Designing an antibody Fv against a Bacteroidaceae HTH domain-containing protein

Target sequence: MNTLVQLHRILELHQLIRSERTGHYTDLAAKLHVSVRTISNYFDELREMGAKIGFDELHTTYYYKNGFDMVYRFEIKVSSTEDNMLREEPTRISDG

Starting Fv, numbered sequentially along each chain: VH: QVQLVQSGAEVKKPGSSVKVSCKASGGTFSNLEISWVRQAPGQGLEWMGWIYAGNGDTNYAQKFQGRVIITADESSNTAYMELNSLKSEDTAVYYCAKEEFSYDPDDPSDLAVYLGIWGQGTMVTVSS VL: DIVLTQTPLSLPVSLGDQASISCRSSQSLVHSSGKSRLHWYLQKPGQSPKLLIYKASDRASGVPDRFSGSGSGTDFTLKISRVEAEDLGVYFCSQSFNPDSSTFGAGTKLELK

In silico complex, binder last:
């Protein structure tokens, strides 16, 4: 399981909790197509980030008790050869 | 309700591999989370790794990383544990066990994982 | 890896005795919820292990109240208030604090004198 897939899954879980549309933890596992063990690990990670998580039995949903929100930003930059790089011309005579 | 039945005892030479099977009955195989645990003679229990049968996700204990391969075959409702490069120290009973969960009523997001249903065990003997 | 050290390794008893088994962790097992992710199993002779206590102090379903767990952080105790014949076997503590490195103690054999 690569890190980007795990990040996507935990962000999806976050949005479900924030929008109060989770169901029970077994419903979460089914929605995310992961094990209950994985859901447990994601809850642990969210709490380590500062989330206070409650459960509303009447509406069958987890929710944040605090104003927890996960703001996430990726930057992907493609840089050209910038300054200060010494450019060496390869000296090759034959295919090796 | 879920039952786990393991393959029979095996005798192996050092340097070879063993593949132990764990056939599940009762319940839905794709929902099962199965751990593998071994017990050397007269010794304690040692967790080896885990698989979720629904998507094939695995985690392995660091000690076994690179030597253990855990798989699941939905068509036969069977999980497998393969241990490579066997040594005499690998002589043990190997168990499969179903992971089960309970939550804390005071904090339903705090889930406890335990091994609630165990197979009967498979003795693997590694000798010259 | 988190090392769990059990003492004693052998505990001879008479039926009706109180028994106390210790498990010490090399690292704190307190999670963000405030509960320690330490569990106790009993392996009776010729049987697979069976869960007794989870989260240090919570009894599993069907476990008699003569079994109690206590402790937090690094030091944990399993007590049996009155040993019965069905309680004989090997007791293991286990931690699930880190899902990639679950570990067990070496075991404590509860046996008749």
């Amino acid at each position: 399981m690569n890190t980007l897939v795990q990040l996507h899954r935990i962000l999806e879980l976050h949005q479900l909790i924030r929008s109060e549309r989770t169901g029970h933890y077994t419903d979460l596992a089914a929605k995310l197509h992961v094990s209950v063990r994985t859901i447990s690990n994601y809850f642990d990670e969210l709490r380590e980030m500062g989330a206070k998580i409650g459960f509303d039995e009447l509406h069958t949903t987890y929710y944040y008790k605090n104003g927890f929100d996960m703001v996430y930003r990726f930057e992907i930059k493609v840089s050209s050869t910038e300054d200060n790089m010494l450019r060496e011309e390869p000296t090759r005579i034959s295919d090796g | 309700q879920v039952q786990l039945v393991q393959s029979g005892a095996e005798v192996k030479k050092p340097g070879s591999s063993v593949k132990v099977s764990c056939k599940a009955s009762g319940g839905t195989f794709s929902n099962l989370e199965i751990s593998w645990v071994r017990q050397a003679p007269g010794q304690g229990l040692e967790w080896m790794g885990w698989i979720y049968a629904g998507n094939g996700d695995t985690n392995y204990a660091q000690k076994f990383q690179g030597r253990v391969i855990i798989t699941a075959d939905e068509s036969s409702n069977t999980a497998y544990m393969e241990l490579n490069s066997l040594k005499s120290e690998d002589t043990a009973v190997y168990y499969c066990a179903k992971e089960e969960f309970s939550y804390d009523p005071d904090d339903p997001s705090d889930l406890a994982v335990y091994l609630g249903i165990w197979g009967q065990g498979t003795m693997v003997t590694v000798s010259s | 890896d988190i090392v769990l050290t059990q003492t004693p390794l052998s505990l001879p008893v008479s039926l009706g005795d109180q028994a106390s088994i210790s498990c010490r962790s090399s690292q704190s097992l307190v999670h963000s919820s405030g509960k320690s992710r330490l569990h106790w199993y009993l392996q009776k002779p010729g049987q697979s292990p069976k869960l007794l206590i989870y989260k240090a102090s919570d009894r599993a379903s069907g476990v008699p109240d003569r079994f109690s767990g206590s402790g937090s952080g690094t030091d944990f105790t399993l007590k049996i208030s009155r040993v019965e014949a069905e309680d004989l076997g090997v007791y293991f503590c286990s931690q699930s604090f880190n899902p990639d490195s679950s570990t067990f103690g070496a075991g404590t054999k509860l046996e008749l004198k």

All structures and binding outcomes here are computed predictions, not measurements.

1. Heavy-chain P108S with light-chain R37L is a predicted regression from the parent, the starting Fv. Pro108 packs against target Phe55 and makes a backbone hydrogen bond to Tyr62, while light-chain Arg37 forms a salt bridge with target Asp44. Neither replacement keeps a steady contact, and heavy-chain Ser109 loses part of its hold too.

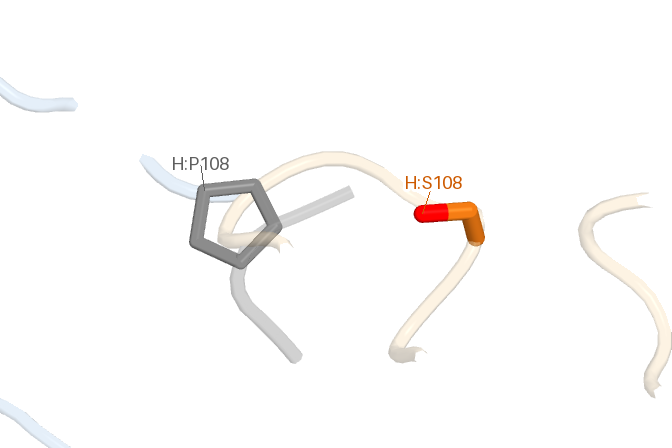
Heavy-chain P108S, with the old binder overlaid on the new pose, the old side chain gray and the new orange; target residues, otherwise blue, are too distant to be drawn. In every panel, a dashed line is a polar contact in that particular model; the discussion ignores those that don't recur across predictions.

2. Following heavy-chain P108F and light-chain S32W, the modelled complex is less stable. Phe108 touches target Tyr62 but gives up proline's backbone bond and its Phe55 contact. Trp32 rests against target Arg47, where serine makes a hydrogen bond. The added bulk apparently fails to repay those bonds.

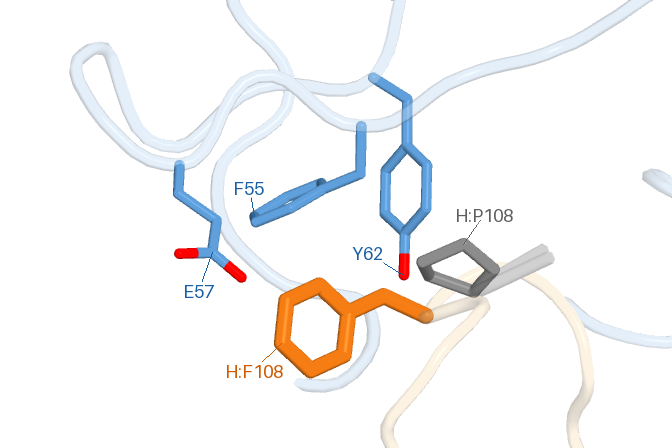
Heavy-chain P108F beside target Phe55, Glu57 and Tyr62.

3. Heavy-chain Y52L, E99Q and P108L together seem to hurt predicted binding badly. In the parent, Tyr52 lies against target Val34 and Ser35, Glu99 pairs with target Arg37, and Pro108 meets Phe55. The variant cannot be placed reliably, so lost charge or altered packing are only possible explanations.

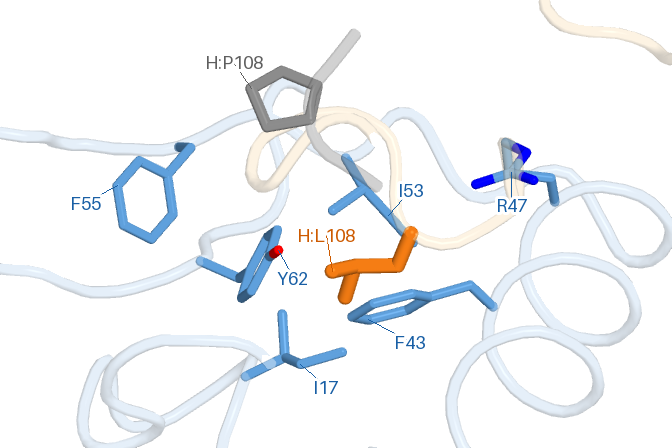
Heavy-chain P108L, overlaid on the parent's pose, near target Phe43, Ile53, Phe55 and Tyr62.

4. Under heavy-chain W50L and F101I, the predicted interface becomes weaker. Each smaller side chain covers less: Leu50 keeps target Arg37 but loses Ser35, and Ile101 keeps Val36 but loses Arg37. Heavy-chain Glu33 also trades its bonds to the backbone of target Val36 and Arg37 for one to Ser35.

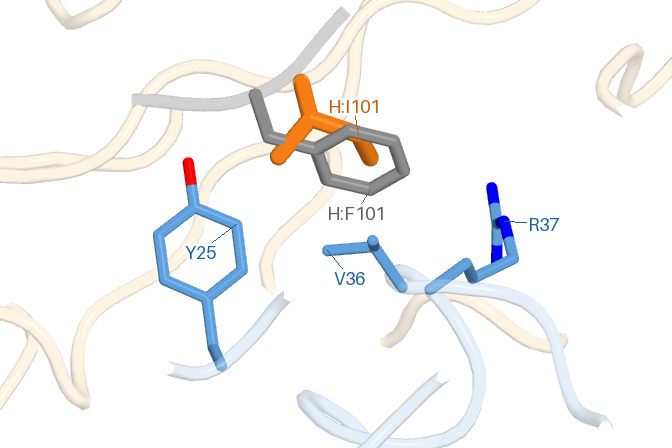
Heavy-chain F101I with target Tyr25, Val36 and Arg37.

5. After heavy-chain E99D and light-chain P99S, predicted binding improves, and this becomes the parent. The shorter Asp99 keeps the salt bridge to target Arg37 and also packs against it, while heavy-chain Glu33 adds another bridge. Ser99 preserves proline's backbone bond to that arginine and, having a hydroxyl, can also hydrogen-bond to target Ser40. Either mutation could be responsible.

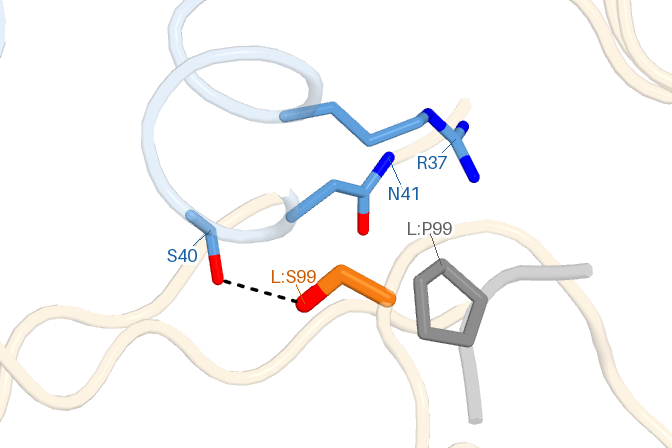
Light-chain P99S, with the old binder overlaid on the new pose, near target Arg37, Ser40 and Asn41.

6. Heavy-chain D57N with D99R is predicted to be very unfavorable for binding. Both mutations remove an acid from a salt bridge, Asp57 with target Arg9 and Asp99 with target Arg37. No dependable pose emerges, but putting a positive charge opposite Arg37 plausibly adds repulsion to those losses.

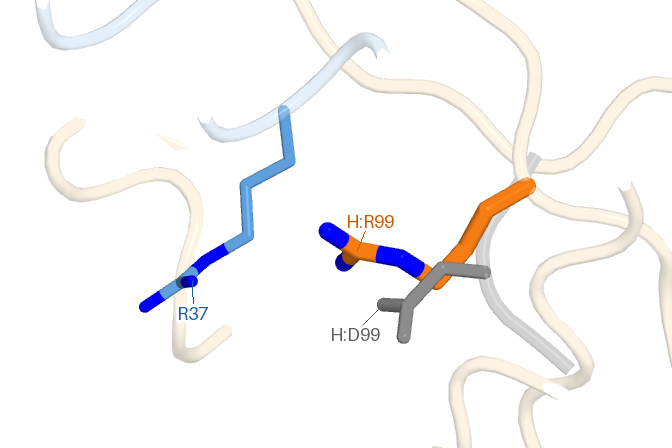
Heavy-chain D99R and target Arg37.

7. Heavy-chain Y103W with S109G is a predicted step down from the parent. Trp103 keeps tyrosine's contact with target Tyr25 and adds Phe43 and a hydrogen bond to Tyr62. Gly109, however, only grazes the target, where serine packs against Phe43 and Ile53 and bonds to Arg47 through both backbone and side chain. That loss may outweigh the larger ring.

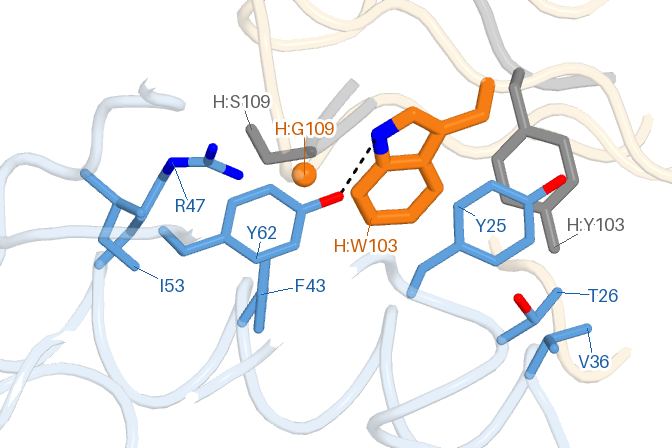
Heavy-chain Y103W and S109G among target Tyr25, Phe43, Arg47, Ile53 and Tyr62.

8. Following heavy-chain F101S and light-chain N98M and S102E, the modelled complex is more stable, and all three carry forward. Ser101 exchanges phenylalanine's packing on target Val36 and Arg37 for a hydrogen bond to Tyr25. Neither light-chain position has a steady contact in the parent; now Met98 brushes target Asn41 and Glu102 forms a salt bridge with target Arg37. Heavy-chain Glu33 loses its own bridge, so the gain may reflect a better arrangement of acids.

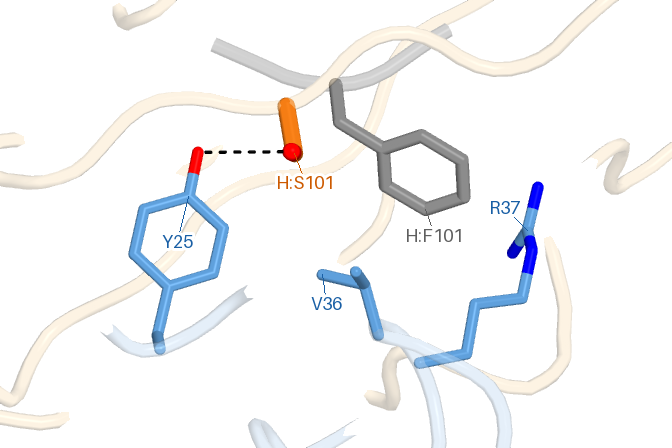
Heavy-chain F101S with target Tyr25, Val36 and Arg37.

9. Light-chain H31R, F97Y and S99Y seem to do predicted binding considerable harm. Arg31 replaces histidine's hydrogen bond to target Asp44 with a salt bridge, but sits near the like-charged target Arg47, and light-chain Arg37 loses its bridge to Asp44. The two binder arginines may be competing. Tyr97 drops a marginal Asp44 contact, while Tyr99 retains serine's bonds to target Arg37 and Ser40 but not Asn41.

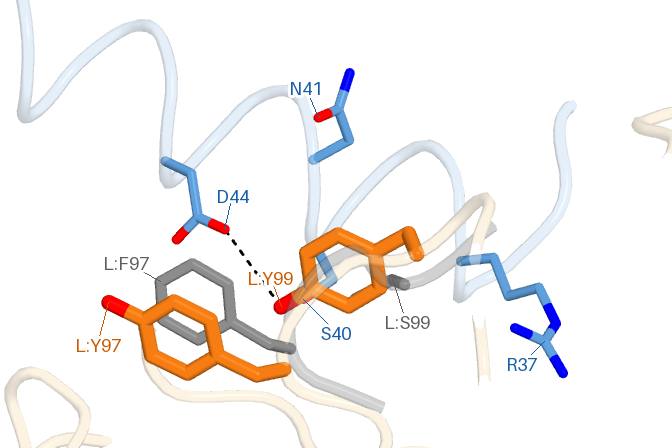
Light-chain S99Y and F97Y near target Arg37, Ser40, Asn41 and Asp44.

10. Under light-chain S99A and E102L, the predicted interface becomes much weaker. Ala99 keeps the backbone bond to target Arg37 but loses those to Ser40 and Asn41. Leu102 cannot replace glutamate's salt bridge and hardly reaches the arginine, which also loses its bond to heavy-chain Ser35. This polar patch seems poorly served by hydrocarbon side chains.

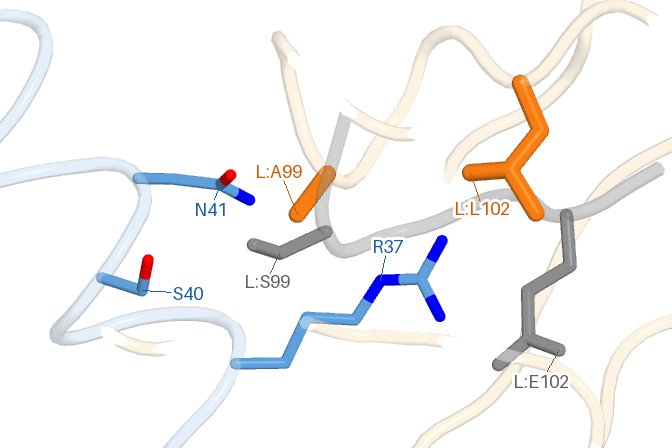
Light-chain S99A and E102L beside target Arg37, Ser40 and Asn41.

11. After heavy-chain Y103W and D110Y, predicted binding improves, giving a new parent. Trp103 extends tyrosine's packing on target His24 and Tyr25 to Phe55. Tyr110 makes little contact, but it removes an aspartate close to target Asp44, probably relieving repulsion. Light-chain Arg37 also gains a hydrogen bond to target Ser40. Unlike in trial 7, the tryptophan arrives with heavy-chain Ser109 intact, though its own contribution is not isolated.

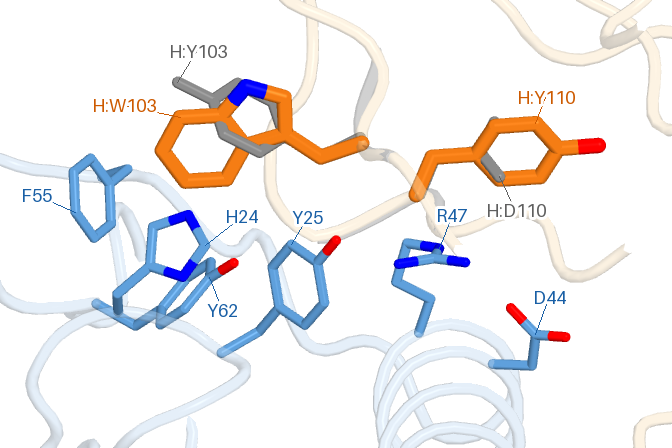
Heavy-chain Y103W and D110Y with target His24, Tyr25, Asp44, Arg47 and Phe55.

12. Heavy-chain W103N, P108L and L115Q are predicted to be unfavorable for binding. Asn103 keeps only target Tyr25, losing His24 and Phe55. Leu108 preserves proline's contacts, and Gln115 is as peripheral as leucine. The missing ring is a likely cause, although heavy-chain Glu33 and Trp50 also lose contacts with target Val36 and Ser35, respectively.

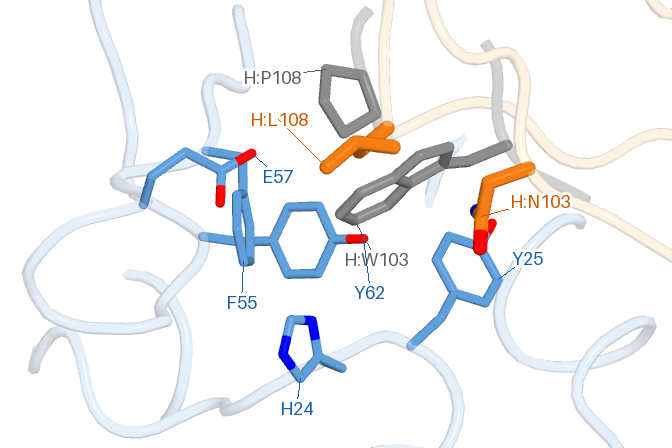
Heavy-chain P108L and W103N near target His24, Tyr25, Phe55 and Tyr62.

13. Heavy-chain S109Y with light-chain S99T is a large predicted regression. Tyr109 still packs against target Phe43 and Ile53 and bonds to the Ile53 backbone, but both of serine's bonds to Arg47 disappear, as they do with glycine. Thr99 keeps its backbone bond to target Arg37 and swaps packing there for a bond to Asn41. Heavy-chain Ser101 also leaves target Tyr25, suggesting that the loop shifts.

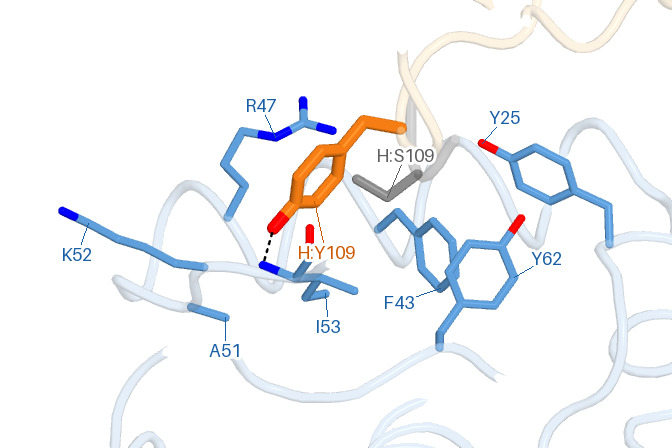
Heavy-chain S109Y among target Phe43, Arg47, Ile53 and Tyr62.

14. Following heavy-chain S102G and light-chain R37E, the modelled complex is far less stable. Gly102 gives up only a faint contact with target Tyr25. Glu37 loses arginine's hydrogen bond to target Ser40 and salt bridge to Asp44, and finds no steady partner. As with leucine in trial 1, escaping the nearby positive charge of target Arg47 apparently does not compensate.

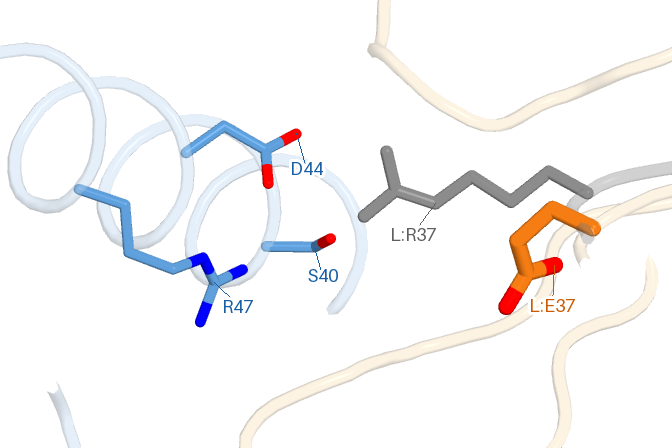
Light-chain R37E with target Ser40, Asp44 and Arg47.

15. Heavy-chain S101Y and L115F with light-chain S99R seem to hurt predicted binding sharply. Tyr101 abandons target Tyr25 for Val36 and Arg37, and Phe115 loses leucine's slight contact. Arg99 reaches a new salt bridge with target Glu48 but forfeits the backbone bond to target Arg37, which every other residue tried there keeps. Heavy-chain Glu33 also loses Val36.

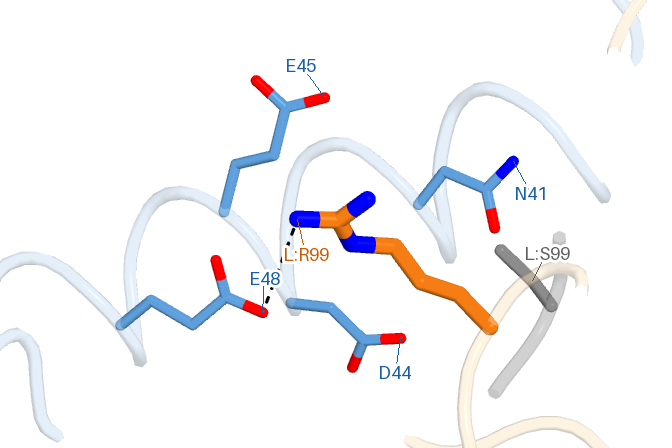
Light-chain S99R, with the old binder overlaid on the new pose, near target Asn41, Asp44, Glu45 and Glu48.

The best design comes from trial 11 and is predicted to bind far better than the start, with a confidently modelled interface. It carries heavy-chain E99D, F101S, Y103W and D110Y, plus light-chain N98M, P99S and S102E.

Final sequence: VH: QVQLVQSGAEVKKPGSSVKVSCKASGGTFSNLEISWVRQAPGQGLEWMGWIYAGNGDTNYAQKFQGRVIITADESSNTAYMELNSLKSEDTAVYYCAKDESSWDPDDPSYLAVYLGIWGQGTMVTVSS VL: DIVLTQTPLSLPVSLGDQASISCRSSQSLVHSSGKSRLHWYLQKPGQSPKLLIYKASDRASGVPDRFSGSGSGTDFTLKISRVEAEDLGVYFCSQSFMSDSETFGAGTKLELK

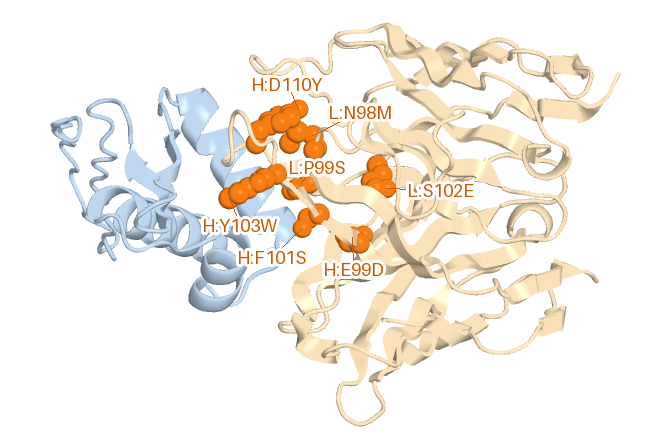
The final complex, with the target pale blue, the binder pale orange and side chains that differ from the start as orange spheres.

Every trial combines mutations, so these preferences are inferences. The predictions favor acids at heavy-chain 99 and light-chain 102 around target Arg37, supported by heavy-chain Trp50 and small polar serines at heavy-chain 35 and light-chain 99. Heavy-chain Glu33 and Tyr52 hold the neighboring target stretch from Val34 to Val36, and heavy-chain Asp57 pairs with target Arg9.

On the target's aromatic surface, they favor heavy-chain Trp103 across His24, Tyr25 and Phe55, Ser101 bonding to Tyr25, Pro108 against Phe55, and Leu111 against Tyr25 and Phe43. Heavy-chain 109 suits a serine that fits beside target Phe43 and Ile53 while bonding to Arg47. Target Asp44 is best met by light-chain Arg37, with a neutral residue at heavy-chain 110.

The predictions argue against removing the acids facing target arginines, replacing light-chain Arg37, crowding a second arginine beside it, or enlarging the serines at heavy-chain 109 and light-chain 99.